The target is a putative pre-16S rRNA nuclease from Planctomycetota, and the sequence used here may be a single domain of it. The binding site spans strand residues, a loop and part of a helix.

Target sequence: MATARFIGIDYGVRRIGVAVADAETRIAVPLATLNGRNDVTRDARAMADLGEREAAGSFVVGLPLNMDGSDSLQTTLTRRFAAELERLSGRPVHLHDERLSSFAAEGVMDEAGVRTRDRKGLADRIAAQKILQAFLDAGS

Starting design, a 63-residue minibinder: HIKEIKMYARKGKRVRRFYMRRLRKAEAAGGVKSPKYQRTLKLYPMTLIALLTQFINWLISIQ

Predicted starting complex, target first:
């Protein structure tokens, strides 16, 4: 009955943003950025290993749908990644509609001109943090 | 806005209680130099900063 953790993931081919939250606190923090391996199964294995090290009880993967709700190529890759991660980790993987989190007040901060000053991997970790936090806020 | 302020205060108390308990357990199991203690010690301030950021964003949103 140890406190389980949620791992939040912003999956990309080149970089994978990672966040973590303890189930008891339900506050997401950025954790790491992984380099993509250009192979969905290798990416999923790396994440399953990370989840084991972090004592993950489950994963939350952002699902990058088109605004009309249809799949893009990235959506399809993300679904494949999530399926492989569930298979390899043996843990539940939740897909979280990123349209819900990208609509939040963060758009206001982007208008403040903070865009394009992405340091290596930081934006990816923050994206994962936002995905995980939105899931936890919605999931009560 | 009293309900929201109380909510953030409760979250803060929960975070402090959780991390104090985890730090004590990690210290008892492997000491303050153990990897588990050190990781917990790093996560505690990160979690507090994340909560403070949520509170500040909420304050901005009600202006």
């Amino acid at each position: 009955m140890a406190t389980a953790r949620f791992i939040g993931i912003d999956y990309g081919v080149r970089r994978i943003g990672v966040a973590v939250a303890d189930a008891e606190t339900r506050i997401a923090v950025p954790l790491a950025t992984l380099n993509g391996r250009n192979d969905v199964t290798r990416d999923a294995r790396a994440m399953a290993d990370l989840g084991e090290r972090e004592a993950a009880g489950s994963f939350v993967v952002g699902l990058p749908l088109n605004m009309d709700g249809s799949d893009s190529l990235q959506t399809t890759l993300t679904r494949r990644f999530a399926a492989e991660l569930e298979r390899l980790s043996g843990r539940p993987v939740h897909l979280h509609d990123e349209r819900l989190s990208s609509f939040a007040a963060e758009g206001v901060m982007d208008e403040a001109g903070v865009r394009t000053r992405d340091r290596k991997g930081l934006a990816d970790r923050i994206a994962a943090q936002k995905i995980l936090q939105a899931f936890l806020d919605a999931g009560s | 806005h009293i309900k929201e302020i109380k909510m953030y205060a409760r979250k803060g108390k929960r975070v402090r209680r959780f991390y104090m308990r985890r730090l004590r357990k990690a210290e008892a199991a492997g000491g303050v130099k153990s990897p588990k203690y050190q990781r917990t010690l790093k996560l505690y301030p990160m979690t507090l900063i994340a909560l403070l950021t949520q509170f500040i964003n909420w304050l901005i949103s009600i202006q």

The binder's first helix lies against target D22, E24 and T25, and its second against target I27, V29, P30 and Q133. Each trial applies several replacements to the working design, the best one so far, and is compared with it. All structures here are modeled, so every effect on binding is a prediction rather than a measurement.

## Trial 1

The R14S, R39K, L43I and A50L variant is predicted to lose much of its affinity. The model cannot place it reliably, so its contacts are unknown. Binder A50 sits just within reach of target I27, A28, V29 and Q129, where leucine may be too bulky, though any of the replacements could be responsible.

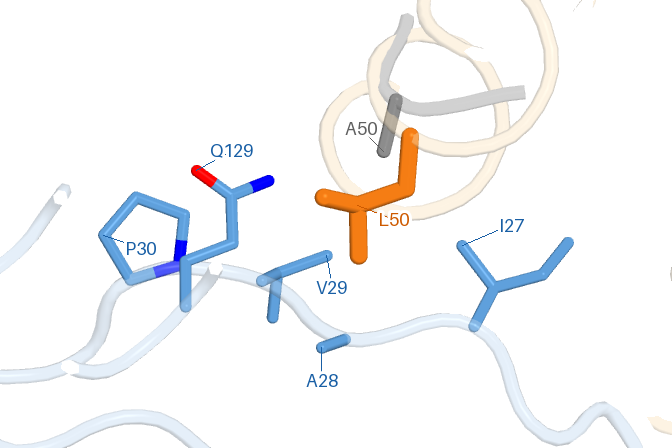
Binder A50L, overlaid on the earlier pose near target I27, A28, V29 and Q129, with the old side chain gray, the new one orange and target residues blue. Throughout, dashed lines are the polar contacts of just the one model drawn; the discussion ignores those that don't recur across predictions.

## Trial 2

What F18Y and L51I do, in the model, is reduce binding. Binder Y18 rests against target D22, E24 and T25 just as phenylalanine does, with no hydrogen bond from its added hydroxyl. Binder I51 keeps leucine's contact with target I27. The contacts do not explain the loss.

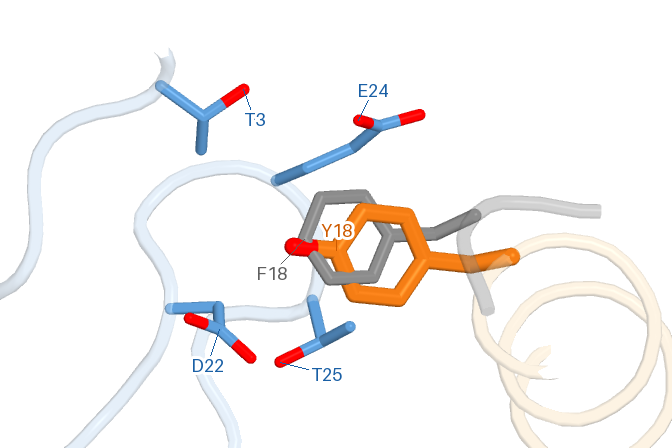
Binder F18Y beside target D22, E24 and T25.

## Trial 3

For L43V with A50E, the prediction is much weaker binding, and no dependable pose emerges. Valine shortens a side chain that only grazes target R5, V20 and V29. Glutamate puts a charge near the nonpolar target residues I27, A28 and V29, where shedding its water could be costly.

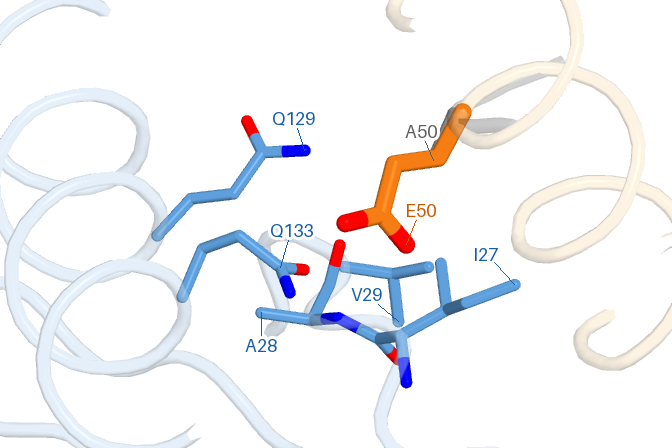
Binder A50E, overlaid on the earlier pose near target I27, A28, V29 and Q129.

## Trial 4

The V15I, R39Y, L43F and A50Q variant is expected to lose affinity sharply. Its placement is uncertain. Removing binder R39 should relieve a repulsion with target R5, but any benefit may be outweighed by the added bulk at binder positions 15, 43 and 50.

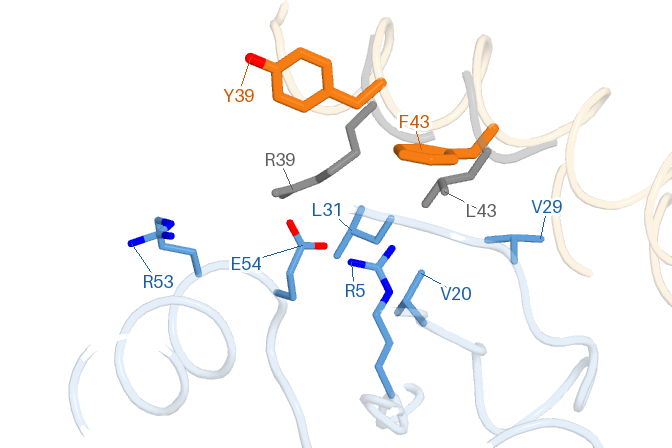
Binder R39Y and L43F, overlaid on the earlier pose near target R5, V20 and V29.

## Trial 5

Together, F18Y, Y19F, L43R and P45I give a large boost in predicted binding. The hydrogen bond to target D22 passes from binder position 19 to Y18, whose ring still covers target D22, E24 and T25. Binder F19 only brushes D22 and T25.

Binder R43 reaches further than leucine, resting on target V20 and forming a salt bridge with target E54. It also lies near the positive target R5, although binder R39 no longer does. Position 45 has no lasting target contact before or after, but removing proline may steady the second helix. No single replacement can be credited, and all four enter the working design.

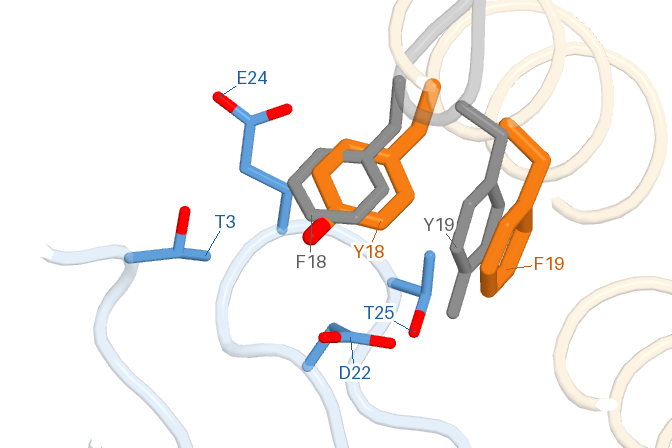
Binder F18Y and Y19F beside target D22, E24 and T25.

## Trial 6

With V15I and Q54N, modeled binding is much worse. Binder I15 meets target T25 as valine does. Asparagine is a carbon shorter than glutamine, and binder N54 loses the hydrogen bond to target Q133, only skimming it and I27. Binder L51 also comes away from target I27, which suggests that this end of the second helix has loosened.

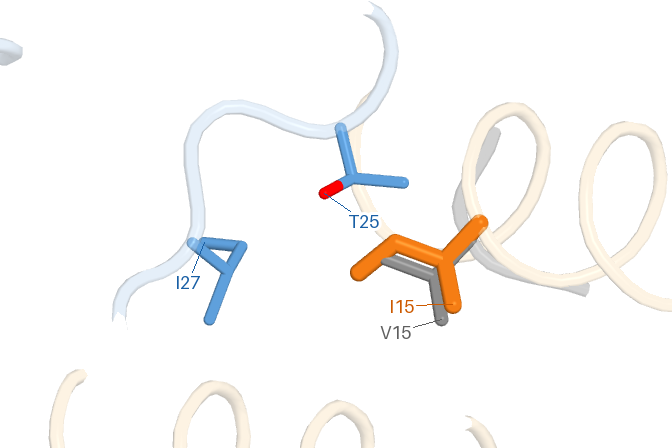
Binder V15I beside target T25 and I27.

## Trial 7

The R14F, F19H, R43I and Q54S variant is predicted to give up much of its affinity, and its position on the target is unresolved. Isoleucine cannot reproduce binder R43's salt bridge to target E54, and serine is probably too short to reach target Q133. Either could matter, as could the changes in the first helix.

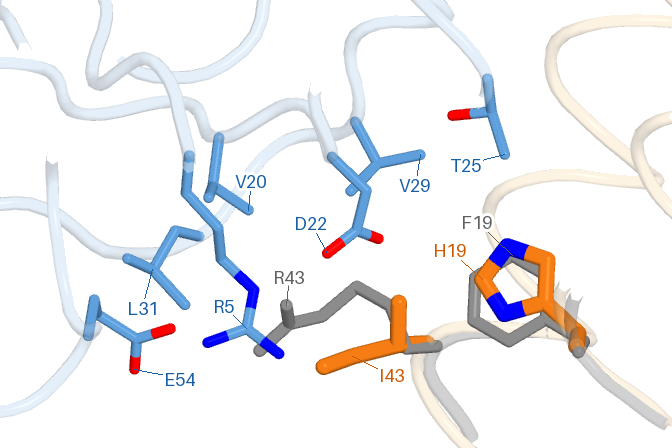
Binder R43I and F19H, overlaid on the earlier pose near target R5, V20, D22 and E54.

## Trial 8

The computed effect of R22F and T47S is a steep drop in binding, with no reliable pose. In the working design, binder R22 lies near the like-charged target R5, and phenylalanine would remove that repulsion. Serine lacks the methyl group of binder T47, however, and may fit less snugly against target I27.

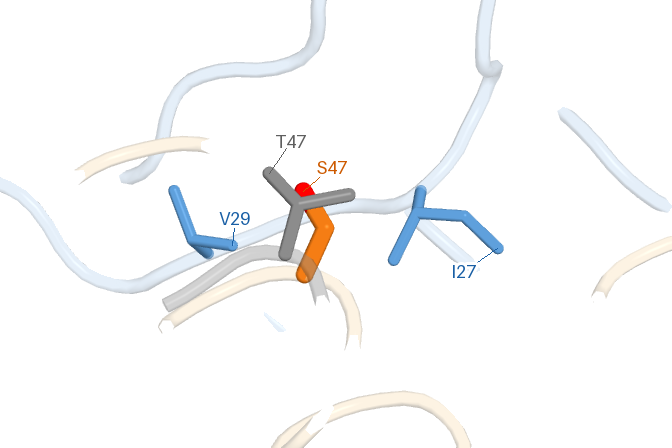
Binder T47S beside target I27 and V29.

## Trial 9

The F19E and N57F variant binds much less well in the model. Binder E19 replaces a light, neutral contact with a negative charge next to target D22. Binder Y18 loses its hydrogen bond to D22, and binder R21 loses its salt bridge to target E24. Position 57 makes no sustained target contact in either form, so repulsion at position 19 is the likelier cause.

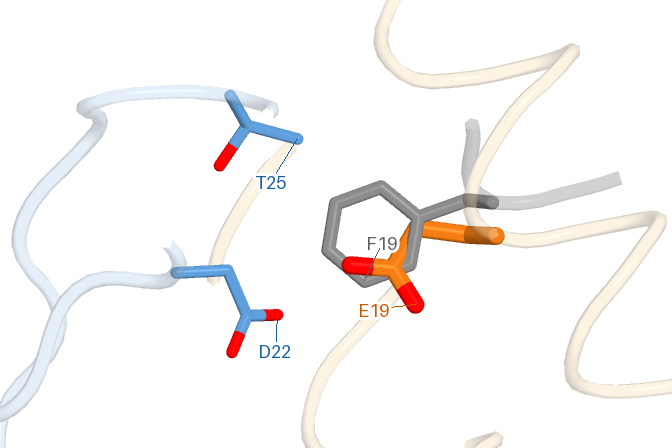
Binder F19E beside target D22 and T25.

## Trial 10

The Y18R and L51W variant is expected to lose a great deal of affinity. Binder R18 forms a salt bridge with target D22 and a hydrogen bond with target T3, and still lies against E24 and T25. But it brings positive charge near target R5, and binder R21's bridge to target E24 disappears. Binder W51 keeps the contact with target I27. The new polar contacts apparently fail to offset these costs or the bulk of tryptophan.

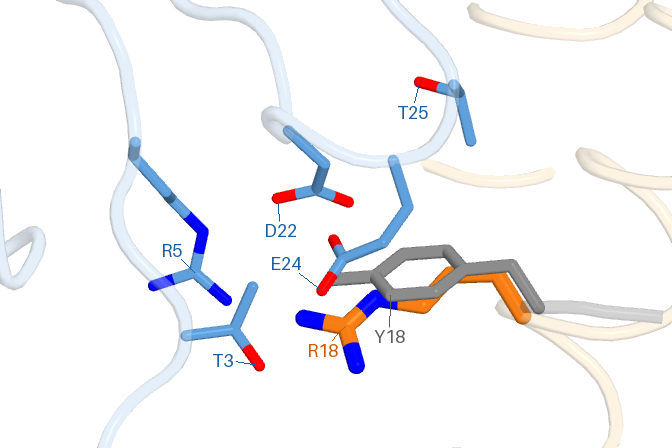
Binder Y18R beside target T3, R5, D22, E24 and T25.

## Trial 11

What F19N and R43H do is greatly reduce predicted binding, leaving the pose in doubt. Histidine is shorter than arginine and mostly uncharged, so it is unlikely to keep the bridge to target E54. Asparagine removes the aromatic ring near target D22 and T25.

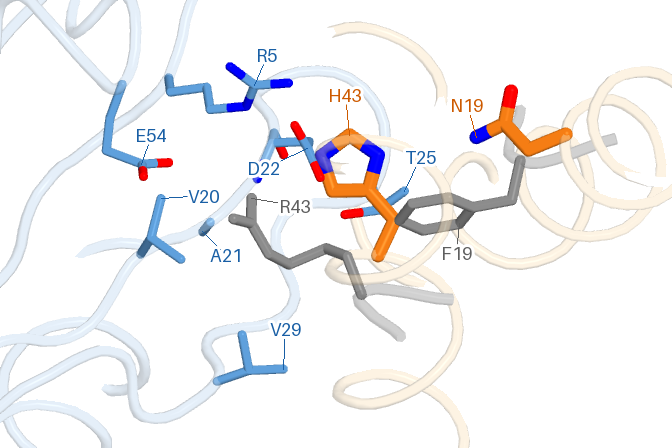
Binder R43H and F19N, overlaid on the earlier pose near target V20, D22, T25 and E54.

## Trial 12

For R14G with T47L, the modeled result is far weaker binding and no trustworthy placement. Binder R14 has only slight contact with target E24 and T25, but glycine may destabilize its helix. Leucine is larger than binder T47 and may crowd target I27. With trial 8, this hints at a narrow size preference at position 47.

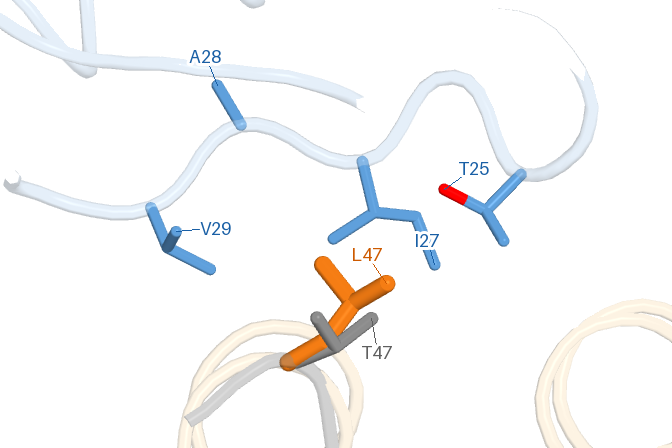
Binder T47L, overlaid on the earlier pose near target I27, A28 and V29.

## Trial 13

The R14K and R22E variant is predicted to gain affinity. Binder K14 hydrogen-bonds to the backbone of target E24, a residue that arginine only grazes. Binder E22 has no stable target contact, but it removes a positive charge from beside target R5.

Nearby, binder F19 settles against target D22, and binder R43 switches its salt bridge from target E54 to D22. The gain may come from the new hydrogen bond, the reduced repulsion or this closer fit around D22. Both replacements join the working design.

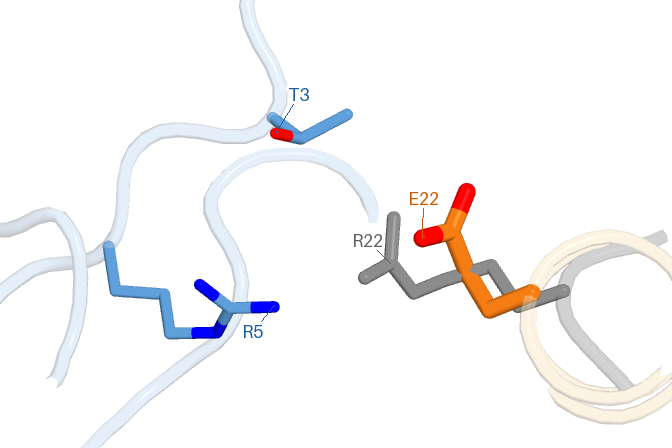
Binder R22E beside target T3 and R5.

## Trial 14

F19Y and K25L lower the computed affinity. Binder Y19 hydrogen-bonds to target D22, while binder R43 leaves D22 and returns to target E54. The hydroxyl may displace arginine from the more useful partner. Binder position 25 has no persistent target contact as lysine or leucine, though an indirect effect is possible.

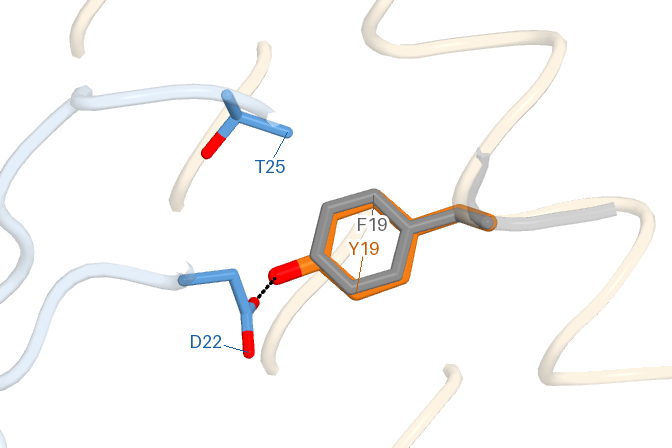
Binder F19Y beside target D22 and T25.

## Trial 15

With K14R, F19W, E22A and A50R, the design is predicted to bind much worse, and the model finds no convincing pose. The variant gives up the lysine that bonds to target E24's backbone, along with the negative charge at binder position 22. It also enlarges the ring against target D22 and puts a long, charged side chain near target I27 and V29, so crowding is plausible.

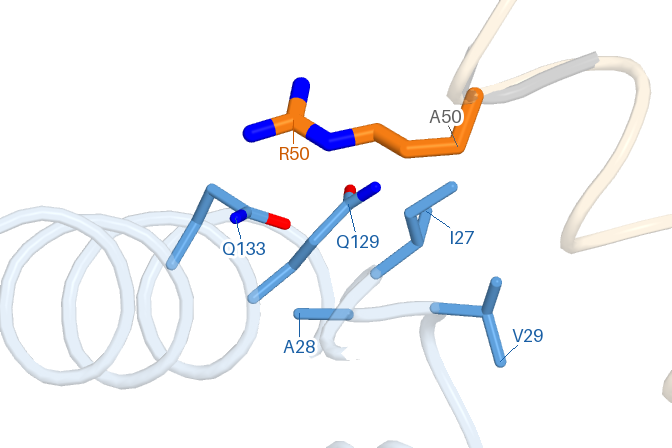
Binder A50R, overlaid on the earlier pose near target I27, A28, V29 and Q129.

## Trial 16

The V15I, Y18E, F19H and R43Q variant is expected to lose affinity heavily and cannot be positioned with confidence. Binder Y18, F19 and R43 all contact target D22 in the working design. Glutamate would probably repel it, histidine offers a smaller, more polar ring, and glutamine cannot form the salt bridge.

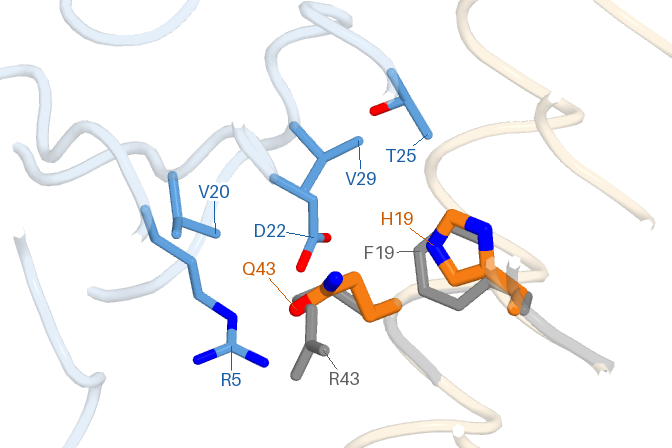
Binder R43Q and F19H, overlaid on the earlier pose near target R5, V20 and D22.

## Trial 17

In the model, M46Y and T47I cut binding sharply and leave the pose undetermined. Binder M46 lies across target V29 and P30, where a rigid ring may fit less well than flexible methionine. Isoleucine keeps threonine's branching but swaps its hydroxyl for more bulk beside target I27.

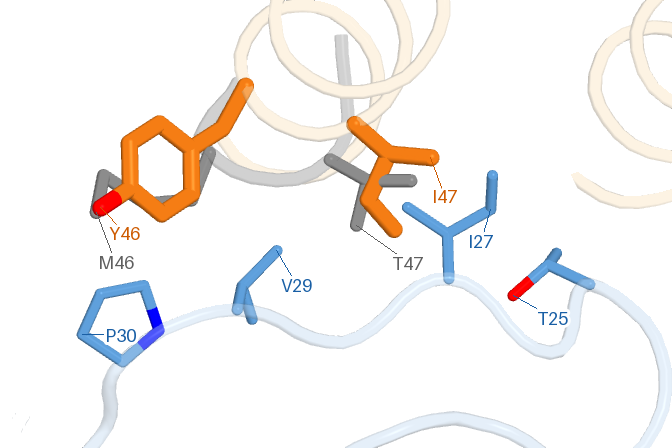
Binder M46Y and T47I beside target I27, V29 and P30.

## Trial 18

For Y18F, F19Y, M46I and A50T, the prediction is much poorer binding. The hydrogen bond to target D22 moves back to binder position 19, and binder R43 again trades D22 for target E54, as in trial 14. Binder I46 holds target V29 but loses P30. Binder F18 gains contact with target T3 and binder T50 sits closer against target I27, but these apparently do not compensate.

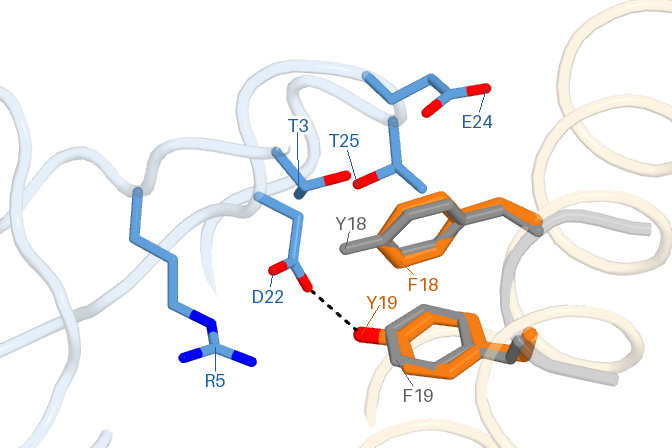
Binder Y18F and F19Y beside target D22, E24 and T25.

## Final design

The best design overall comes from trial 13 and carries R14K, F18Y, Y19F, R22E, L43R and P45I. It is predicted to bind far better than the starting design, and its interface is modeled with confidence.

Final sequence: HIKEIKMYARKGKKVRRYFMRELRKAEAAGGVKSPKYQRTLKRYIMTLIALLTQFINWLISIQ

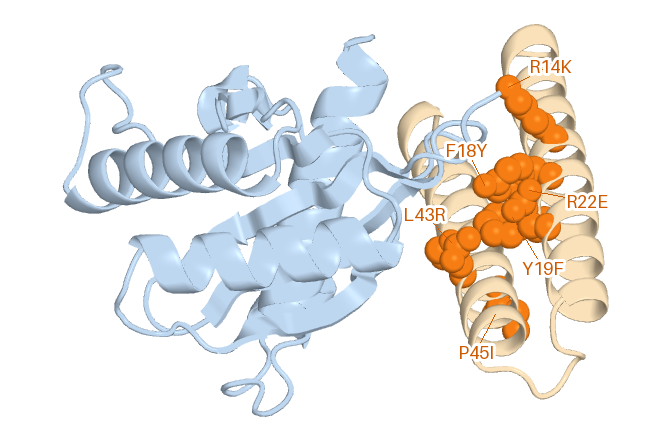
The final complex, with the target pale blue, the binder pale orange and the side chains that differ from the start as orange spheres.

## What the target wants

Replacements are always tested in groups, so preferences at single positions are inferences. The predictions favor surrounding target D22 with a hydrogen-bonding tyrosine at binder position 18, phenylalanine at 19 and arginine at 43, which also rests on target V20 and R5. Along the target's loop, they favor binder K14 for the E24 backbone, R21 for the E24 side chain and V15 against T25.

On the second helix, they favor keeping flexible M46 over target V29 and P30, compact T47 and nonpolar L51 against target I27, and a small alanine at 50. Binder Q54 has the length needed to hydrogen-bond to target Q133.

The predictions argue against acidic residues at binder positions 18 and 19, and against a hydroxyl at 19 when R43 can bridge to target D22. They also discourage shorter side chains at 43 or 54, size changes at 47 and larger residues at 50. Positive charge near target R5 appears best limited to binder R43, whose salt bridge and close fit may offset the repulsion.